# Designing an antibody against a fungal cytochrome b5 domain

The surface this antibody Fv covers is formed mainly by two helical stretches, one acidic and the other bearing lysines and a methionine, with neighboring strands and loops at the edges. It belongs to a fungal cytochrome b5 heme-binding domain-containing protein.

Target sequence: MGKTFSAAEVNKHKSAESAWTIVDGGVYDVTEFLEDHPGGKKILLNSCGKDSSDSFWKFHSKKILTKTAAKMLIGSVEGQAKL

Starting antibody: VH: EVQLQQSGAELVRPGASVKLSCTASGFSITYEFMHWVKQRPEQGLEWIGRIYPESGITRYAPKFQDKATITADTSSNTAYLQLSSLTSEDTAVYYCTRLNPALGRAFDYWGQGTTLTVSS VL: DIQMTQTTSSLSASLGDRVTISCRASQDISSFLNWYQQKPDGTVKLLIYYTSSLQSGVPSRFSGSGSGTDYSLTISNLEQEDIATYFCQQSYSTLTTFGGGTKLEIK

Co-folded model of the target and the binder:
Amino acid sequence: MGKTFSAAEVNKHKSAESAWTIVDGGVYDVTEFLEDHPGGKKILLNSCGKDSSDSFWKFHSKKILTKTAAKMLIGSVEGQAKL
Amino acid sequence: EVQLQQSGAELVRPGASVKLSCTASGFSITYEFMHWVKQRPEQGLEWIGRIYPESGITRYAPKFQDKATITADTSSNTAYLQLSSLTSEDTAVYYCTRLNPALGRAFDYWGQGTTLTVSS
Amino acid sequence: DIQMTQTTSSLSASLGDRVTISCRASQDISSFLNWYQQKPDGTVKLLIYYTSSLQSGVPSRFSGSGSGTDYSLTISNLEQEDIATYFCQQSYSTLTTFGGGTKLEIK
Repeated sequence: MGKTFSAAEVNKHKSAESAWTIVDGGVYDVTEFLEDHPGGKKILLNSCGKDSSDSFWKFHSKKILTKTAAKMLIGSVEGQAKL
Repeated sequence: EVQLQQSGAELVRPGASVKLSCTASGFSITYEFMHWVKQRPEQGLEWIGRIYPESGITRYAPKFQDKATITADTSSNTAYLQLSSLTSEDTAVYYCTRLNPALGRAFDYWGQGTTLTVSS
Repeated sequence: DIQMTQTTSSLSASLGDRVTISCRASQDISSFLNWYQQKPDGTVKLLIYYTSSLQSGVPSRFSGSGSGTDYSLTISNLEQEDIATYFCQQSYSTLTTFGGGTKLEIK
């Protein structure tokens, strides 16, 4: 899925029903993963609807982004470098 | 190539239990959302539930909460659906499938289906 | 539960025709609407995801559109291999649900 999303569109997705986050310009749909997140559902959900890059890299390795998160990548946010 | 191979047709009596299997090839199920779907001609497709094998956490549709148990064995790359207290309402084709979050949360690969017949 | 309705259960068309299959959700599903093809032998394949995105390997004669509660699948230039039952599915909710299916037959 090579779509681009506005920050406003991403901001609509910050609930347990639909949850997206931005990491390094990539938009990730984490809705189905909320319950399975090792750091807890609440922690992940609090990072949704917005850019969570700084928080992401404080707690995760590059391996997490390339192995687990990559499966949830739906596109990129407008105004960022292309993925 | 990605494939979901399901176990063969089952003929069982009412009141019994059955365990259906789904073995993946071309990918590991460990970090995939593995789902089960029931199909009867008059009822169409019904979502049963899912497992994320790495966490072991399952989720079920309310209708199947007391009927179905989903498990996975990552060492054999196999997901299972166990159905208990079988009745004629359980006569159906059962599909295993994989949810792909990157594809609109759609089911991108499906097994061939397993026919279960519950007969007195 | 989000109910998905395909009011046309059966549809007959000729080779080369354009057909449209409708799907309605009981609430806004924010374009989380997917289409599946089930062949007579029971084989199920994803055709279209997120309303209009074509799955890899699916012919371009398949297209999807819609928003909110109303969605459709269009098959242009109908071919013999398109004999199948078509199901819509909402994936907005983790309690995902399917439409009742539309069986397509060639006259």

All structures and outcomes here come from computational predictions of the interface, not from measurements. H: and L: mark the antibody's heavy and light chains, each numbered sequentially, and residues without a prefix belong to the target. Each step is compared with the parent, the best design up to that point.

## H:I57E + H:A102M

H:I57 in CDR-H2 grazes E35 and D36, while H:A102 in CDR-H3 lightly touches M1, K71, L73 and I74. What happens when they become glutamate and methionine?

Predicted affinity decreases sharply, and no reliable binding pose emerges. Glutamate may be repelled by the two acidic residues, or methionine may be too bulky.

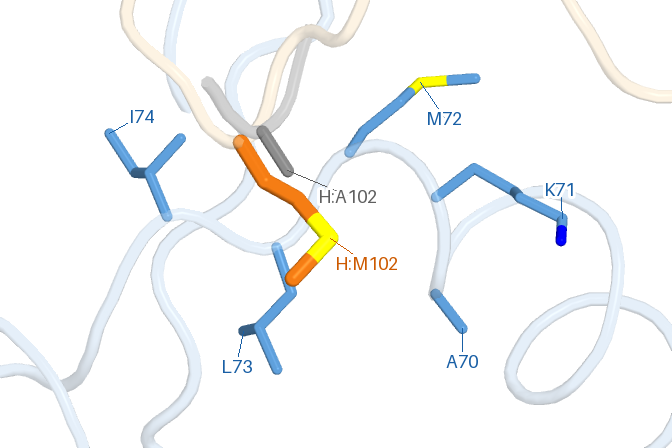
H:A102M near target K71, L73 and I74, with the old side chain gray, the new one orange and target residues blue. Each close-up shows one of several predicted models, with close polar atoms joined by dashes; the discussion ignores those that don't recur across predictions.

## H:A102S + L:F32W + L:Y49W

Besides the light contacts of H:A102, L:F32 in CDR-L1 rests on W20, and framework residue L:Y49 on M1. How do a serine and two tryptophans fare?

The variant underperforms in silico. Serine remains a marginal contact, L:W32 still meets W20, and H:I57 settles against D36. L:W49 has no stable partner, so losing the M1 contact may contribute.

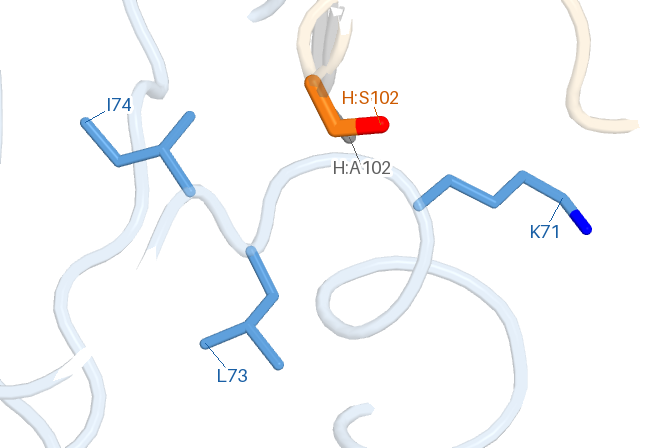
H:A102S beside target K71, L73 and I74.

## H:Y31R + H:E32D + H:P101A

In CDR-H1, H:Y31 lies against K67 and makes a backbone hydrogen bond to K71, while H:E32 forms a salt bridge with K71. H:P101 in CDR-H3 contacts M72. What does changing all three do?

It is predicted to impair binding. Aspartate keeps the salt bridge and alanine still reaches M72, but arginine touches K71 without tyrosine's K67 contact or hydrogen bond. A positive charge among lysines is a plausible liability.

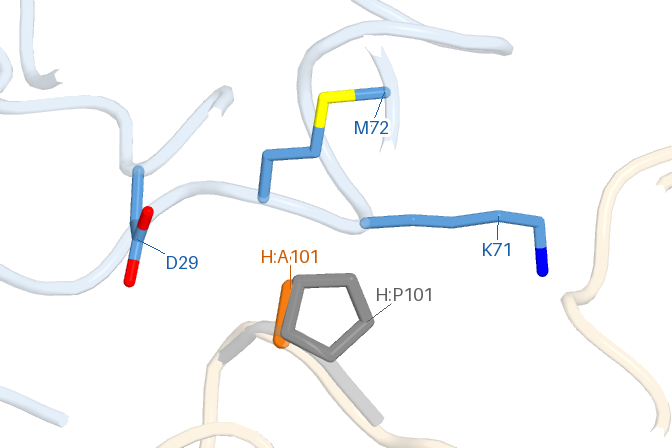
H:P101A with target D29, K71 and M72.

## H:R50H + H:P101L

H:R50 in CDR-H2 hydrogen-bonds to the backbone of E32 and pairs with D36, and H:P101 sits on M72. How do histidine and leucine compare?

The pair is strongly disfavored by the calculation, which finds no convincing pose. Histidine is shorter than arginine and mostly uncharged, so it probably cannot hold the acidic helix, though leucine may also contribute.

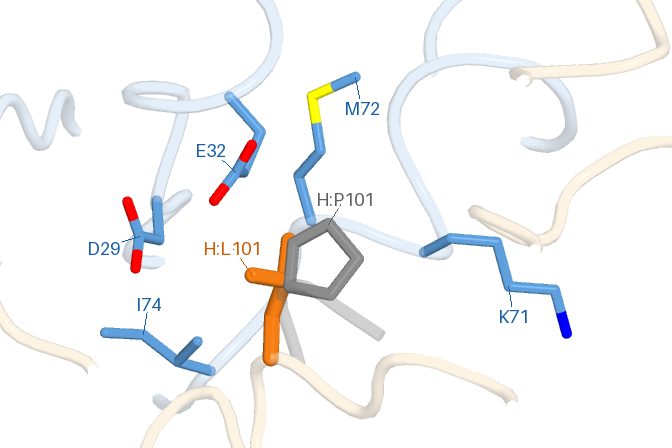
H:P101L among target D29, E32, K71 and M72.

## H:Y31F + H:E32Q

H:Y31 contacts K67 and K71, and H:E32 pairs with K71. What follows from removing the tyrosine's hydroxyl and the glutamate's charge?

This is a poorer predicted binder. Phenylalanine only brushes T68 and K71, and glutamine touches K71 without a salt bridge. Looser packing and lost charge pairing could both matter.

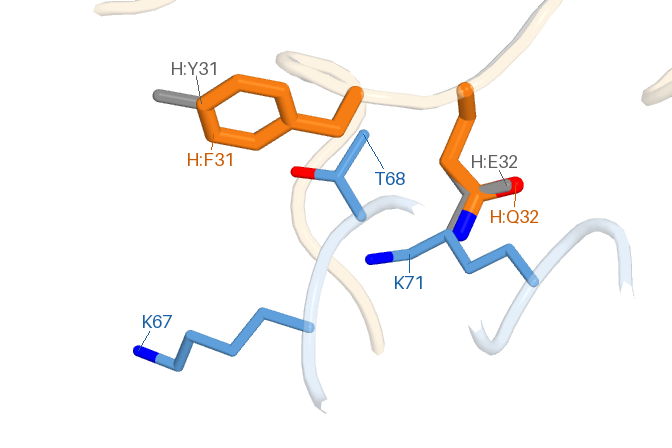
H:Y31F + H:E32Q near target K67, T68 and K71.

## H:M34I + H:I57S + L:S31D

H:M34 in CDR-H1 and L:S31 in CDR-L1 make no lasting target contact, and H:I57 only skims E35 and D36. What is the effect of substituting them together?

Predicted affinity falls steeply, leaving no dependable pose. The contacts do not explain this, although an indirect effect on loop shape is possible.

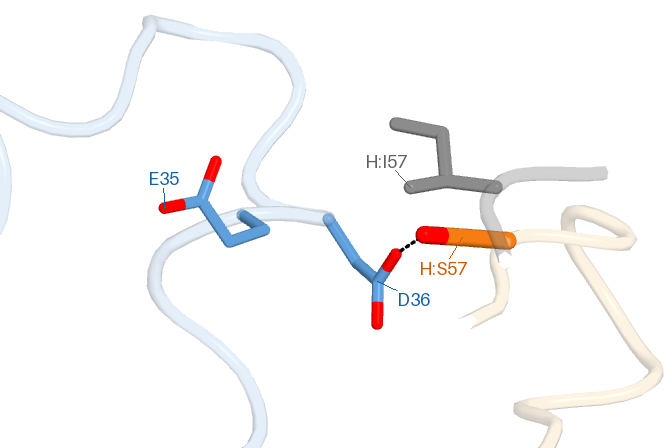
H:I57S next to target E35 and D36.

## L:T94R

L:T94 in CDR-L3 makes glancing contact with T31 and E32. What does a long, positive side chain do here?

It is predicted to improve binding, and L:T94R is carried forward. Arginine forms a salt bridge with E35, hydrogen-bonds to the backbone of A16 and lies against T31. E32 also gains a hydrogen bond from H:H35 and a salt bridge from H:R50. Better pairing with the acidic helix apparently outweighs the like charge of nearby K41.

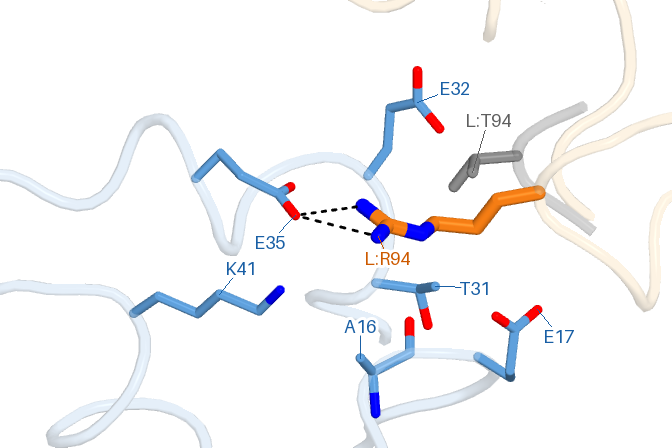
L:T94R with target A16, T31, E32, E35 and K41.

## H:A102P

H:A102 still sits loosely by M1, K71, L73 and I74. How does a rigid proline compare?

The calculation disfavors it. Proline presses against K71 and M72, and H:Y31 packs against K71 but loses its backbone hydrogen bond there. L:Y49 also leaves M1. In this parent, the losses seem to outweigh the added packing.

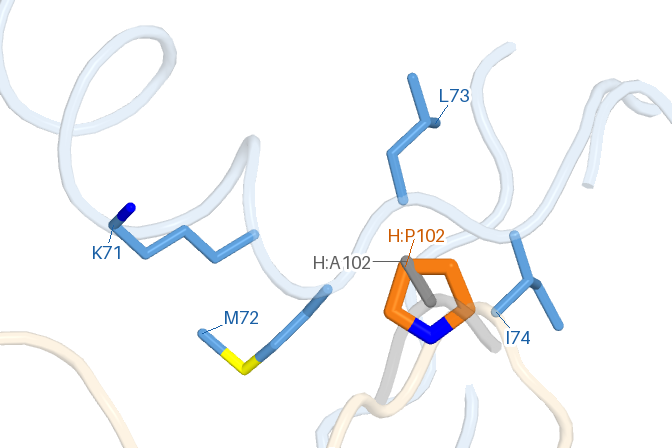
H:A102P beside target K71, M72, L73 and I74.

## H:P101I + H:A102P + L:Y50Q

H:P101 rests on M72, H:A102 is loosely engaged, and L:Y50 in CDR-L2 contacts M1 and K3. What results from substituting all three?

The combination outperforms the parent in silico and replaces it. Isoleucine spans D29 and M72, proline meets K71 and L73, and glutamine just reaches K3. Packing is added elsewhere, including L:R94 against E32, although the hydrogen bonds from H:Y31 and H:H35 disappear. Since H:A102P alone is disfavored, its companions matter. Perhaps shifting proline along by one position lets the loop fit better.

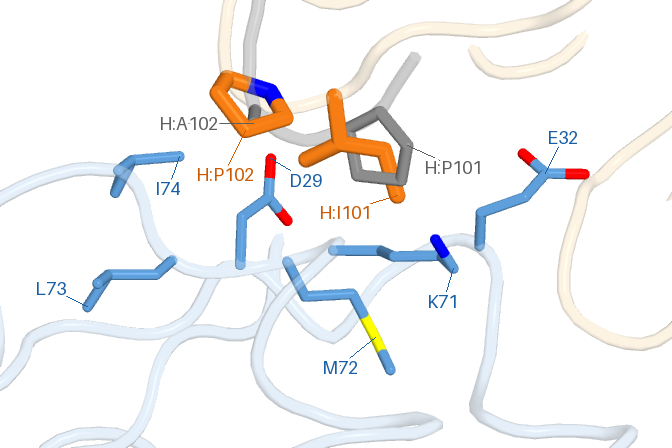
H:P101I + H:A102P with target D29, K71, M72 and L73.

## H:Y31V + H:F33V + H:R105H

H:Y31 now lies on K67 and K71, H:F33 in CDR-H1 on E32 and F33, and H:R105 in CDR-H3 pairs with D29. How do smaller side chains fare?

They give a much poorer predicted binder with no trustworthy pose. Removing two aromatic rings and a positive charge probably takes away too much, but the individual costs are unknown.

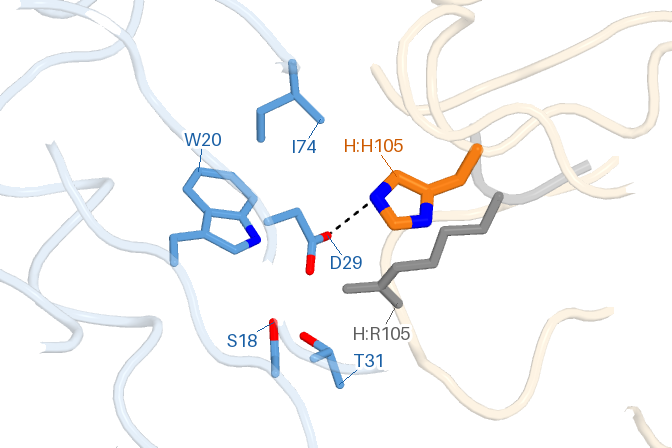
H:R105H near target S18, W20, D29 and T31.

## H:R50A + H:S55Y

H:R50 pairs with both E32 and D36, and its CDR-H2 neighbor H:S55 hydrogen-bonds to D36. What happens with alanine and tyrosine?

Predicted affinity decreases greatly. Alanine scarcely reaches E32, tyrosine lies against F33 and P38, and H:Y52 loses contact with D36. The new aromatic packing seems a poor exchange for the polar bonds to the acidic helix.

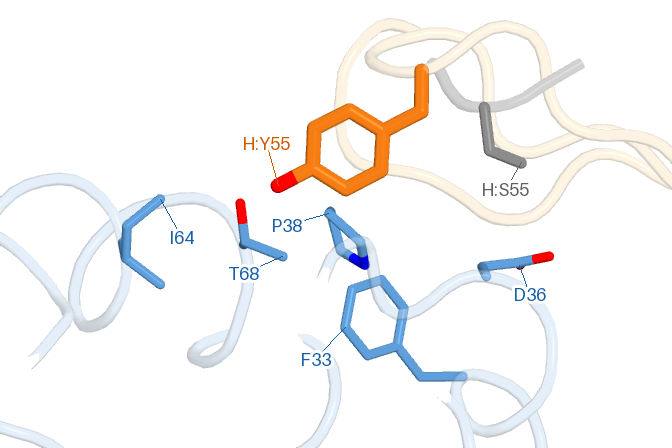
H:S55Y among target F33, D36 and P38.

## H:P102R + H:R105S

H:P102 touches K71 and L73, while H:R105 forms a salt bridge with D29. What does relocating the arginine within CDR-H3 do?

The variant underperforms badly in silico. H:R102 contacts K71 but not L73, and serine hardly touches D29. A positive charge has moved from an acidic partner to a basic neighbor, which likely outweighs the contacts regained elsewhere.

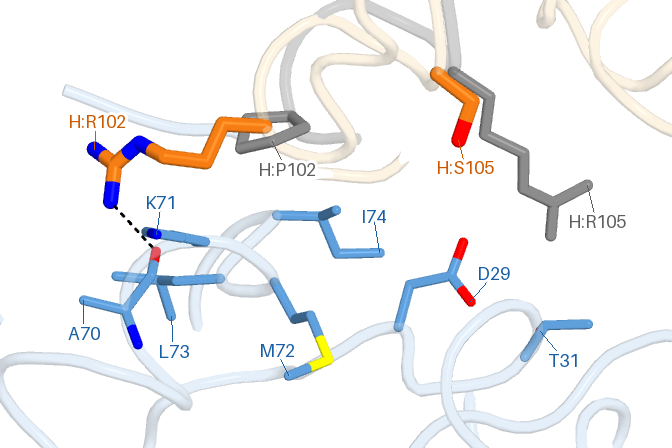
H:P102R + H:R105S with target D29, K71 and L73.

## H:I101F

H:I101 fits against D29 and M72. How does an aromatic ring compare?

It is predicted to impair binding severely. Phenylalanine keeps both contacts and adds E32, but H:P102 loses K71 and L:R94 loses E32. Despite new contacts from H:Y31 and H:R105, the ring may be too large to let its neighbors sit well.

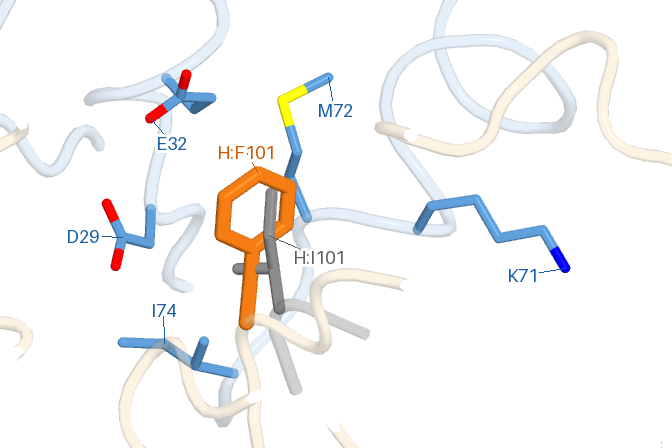
H:I101F among target D29, E32, K71 and M72.

## H:Y52M + H:R105L + L:R94Y

H:Y52 in CDR-H2 covers F33 and D36, H:R105 pairs with D29, and L:R94 touches T31 and E32 while pairing with E35. What do these three substitutions bring?

The calculation disfavors them heavily and yields no credible pose. Removing two positive charges opposite an acidic surface is a likely cause, possibly compounded by losing the H:Y52 ring.

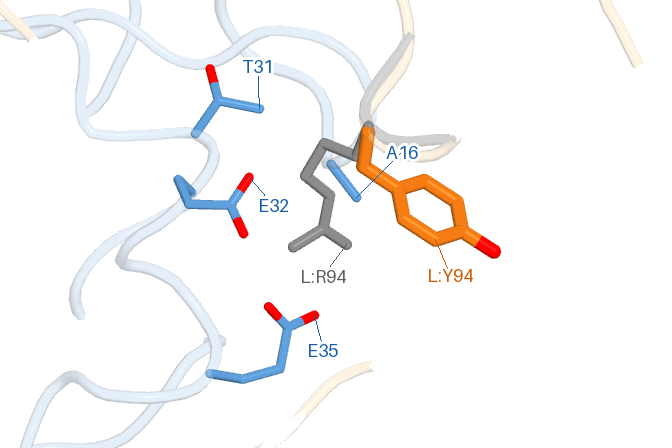
L:R94Y, overlaid on the parent's pose, with target A16, T31, E32 and E35.

## H:Y31L + H:E32D

H:Y31 lies along K67 and K71, and H:E32 both touches K71 and forms a salt bridge with it. How do leucine and aspartate fare?

Predicted affinity increases, and both substitutions are kept. The same contacts persist, so they do not explain the gain, though the more compact pair may fit the lysines better. H:E32D also appears in an earlier disfavored combination, and neither substitution can be credited alone.

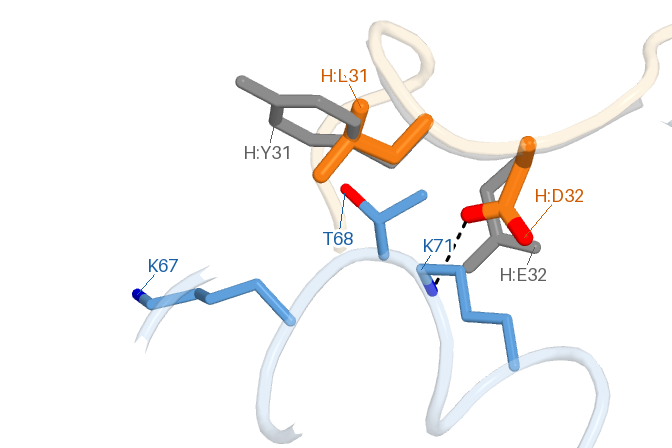
H:Y31L + H:E32D beside target K67, T68 and K71.

## What this target wants from a binder

The best design carries H:Y31L + H:E32D + H:P101I + H:A102P + L:Y50Q + L:T94R. It is a far better predicted binder than the starting antibody, and its interface is modelled with confidence.

Final antibody: VH: EVQLQQSGAELVRPGASVKLSCTASGFSITLDFMHWVKQRPEQGLEWIGRIYPESGITRYAPKFQDKATITADTSSNTAYLQLSSLTSEDTAVYYCTRLNIPLGRAFDYWGQGTTLTVSS VL: DIQMTQTTSSLSASLGDRVTISCRASQDISSFLNWYQQKPDGTVKLLIYQTSSLQSGVPSRFSGSGSGTDYSLTISNLEQEDIATYFCQQSYSRLTTFGGGTKLEIK

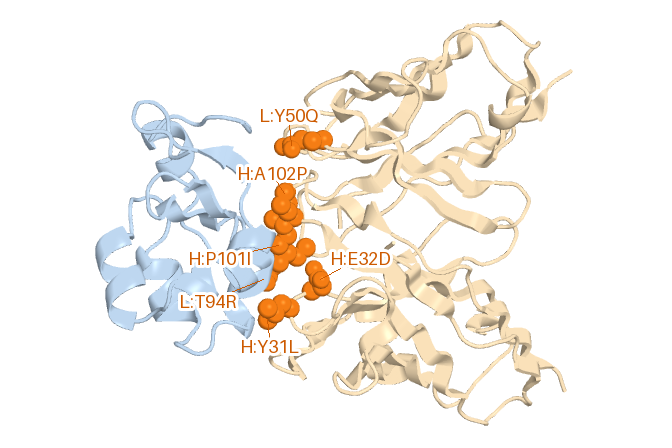
The whole final complex, with the target pale blue, the antibody pale orange and side chains that differ from the start as orange spheres.

The predictions favor arginines facing the acidic patch. In the final model, H:R50 pairs with E32 and D36, H:R59 with E32, and H:R105 with D29. Arginine at L:94 is the only substitution favored on its own, although it ends up against T31 and E32 without its E35 salt bridge. Around these charges, aromatic H:F33 and H:Y52 cover target F33, and the small, polar H:S55 hydrogen-bonds to D36.

On the lysine-bearing helix, the calculation prefers an acidic residue at H:32 to pair with K71, next to leucine at H:31 lying along K67 and K71. Between the two patches, it favors isoleucine at H:101 against D29 and M72. Proline at H:102 is favored only together with that isoleucine and L:Q50, which hydrogen-bonds to K3 in the final model.

The clearest thing to avoid, according to the predictions, is a bulky ring at H:101. Variants that remove the arginines at H:50 or H:105, put arginine beside K71, or neutralize H:32 are also disfavored, though each of these changes comes with other substitutions that may share the cost.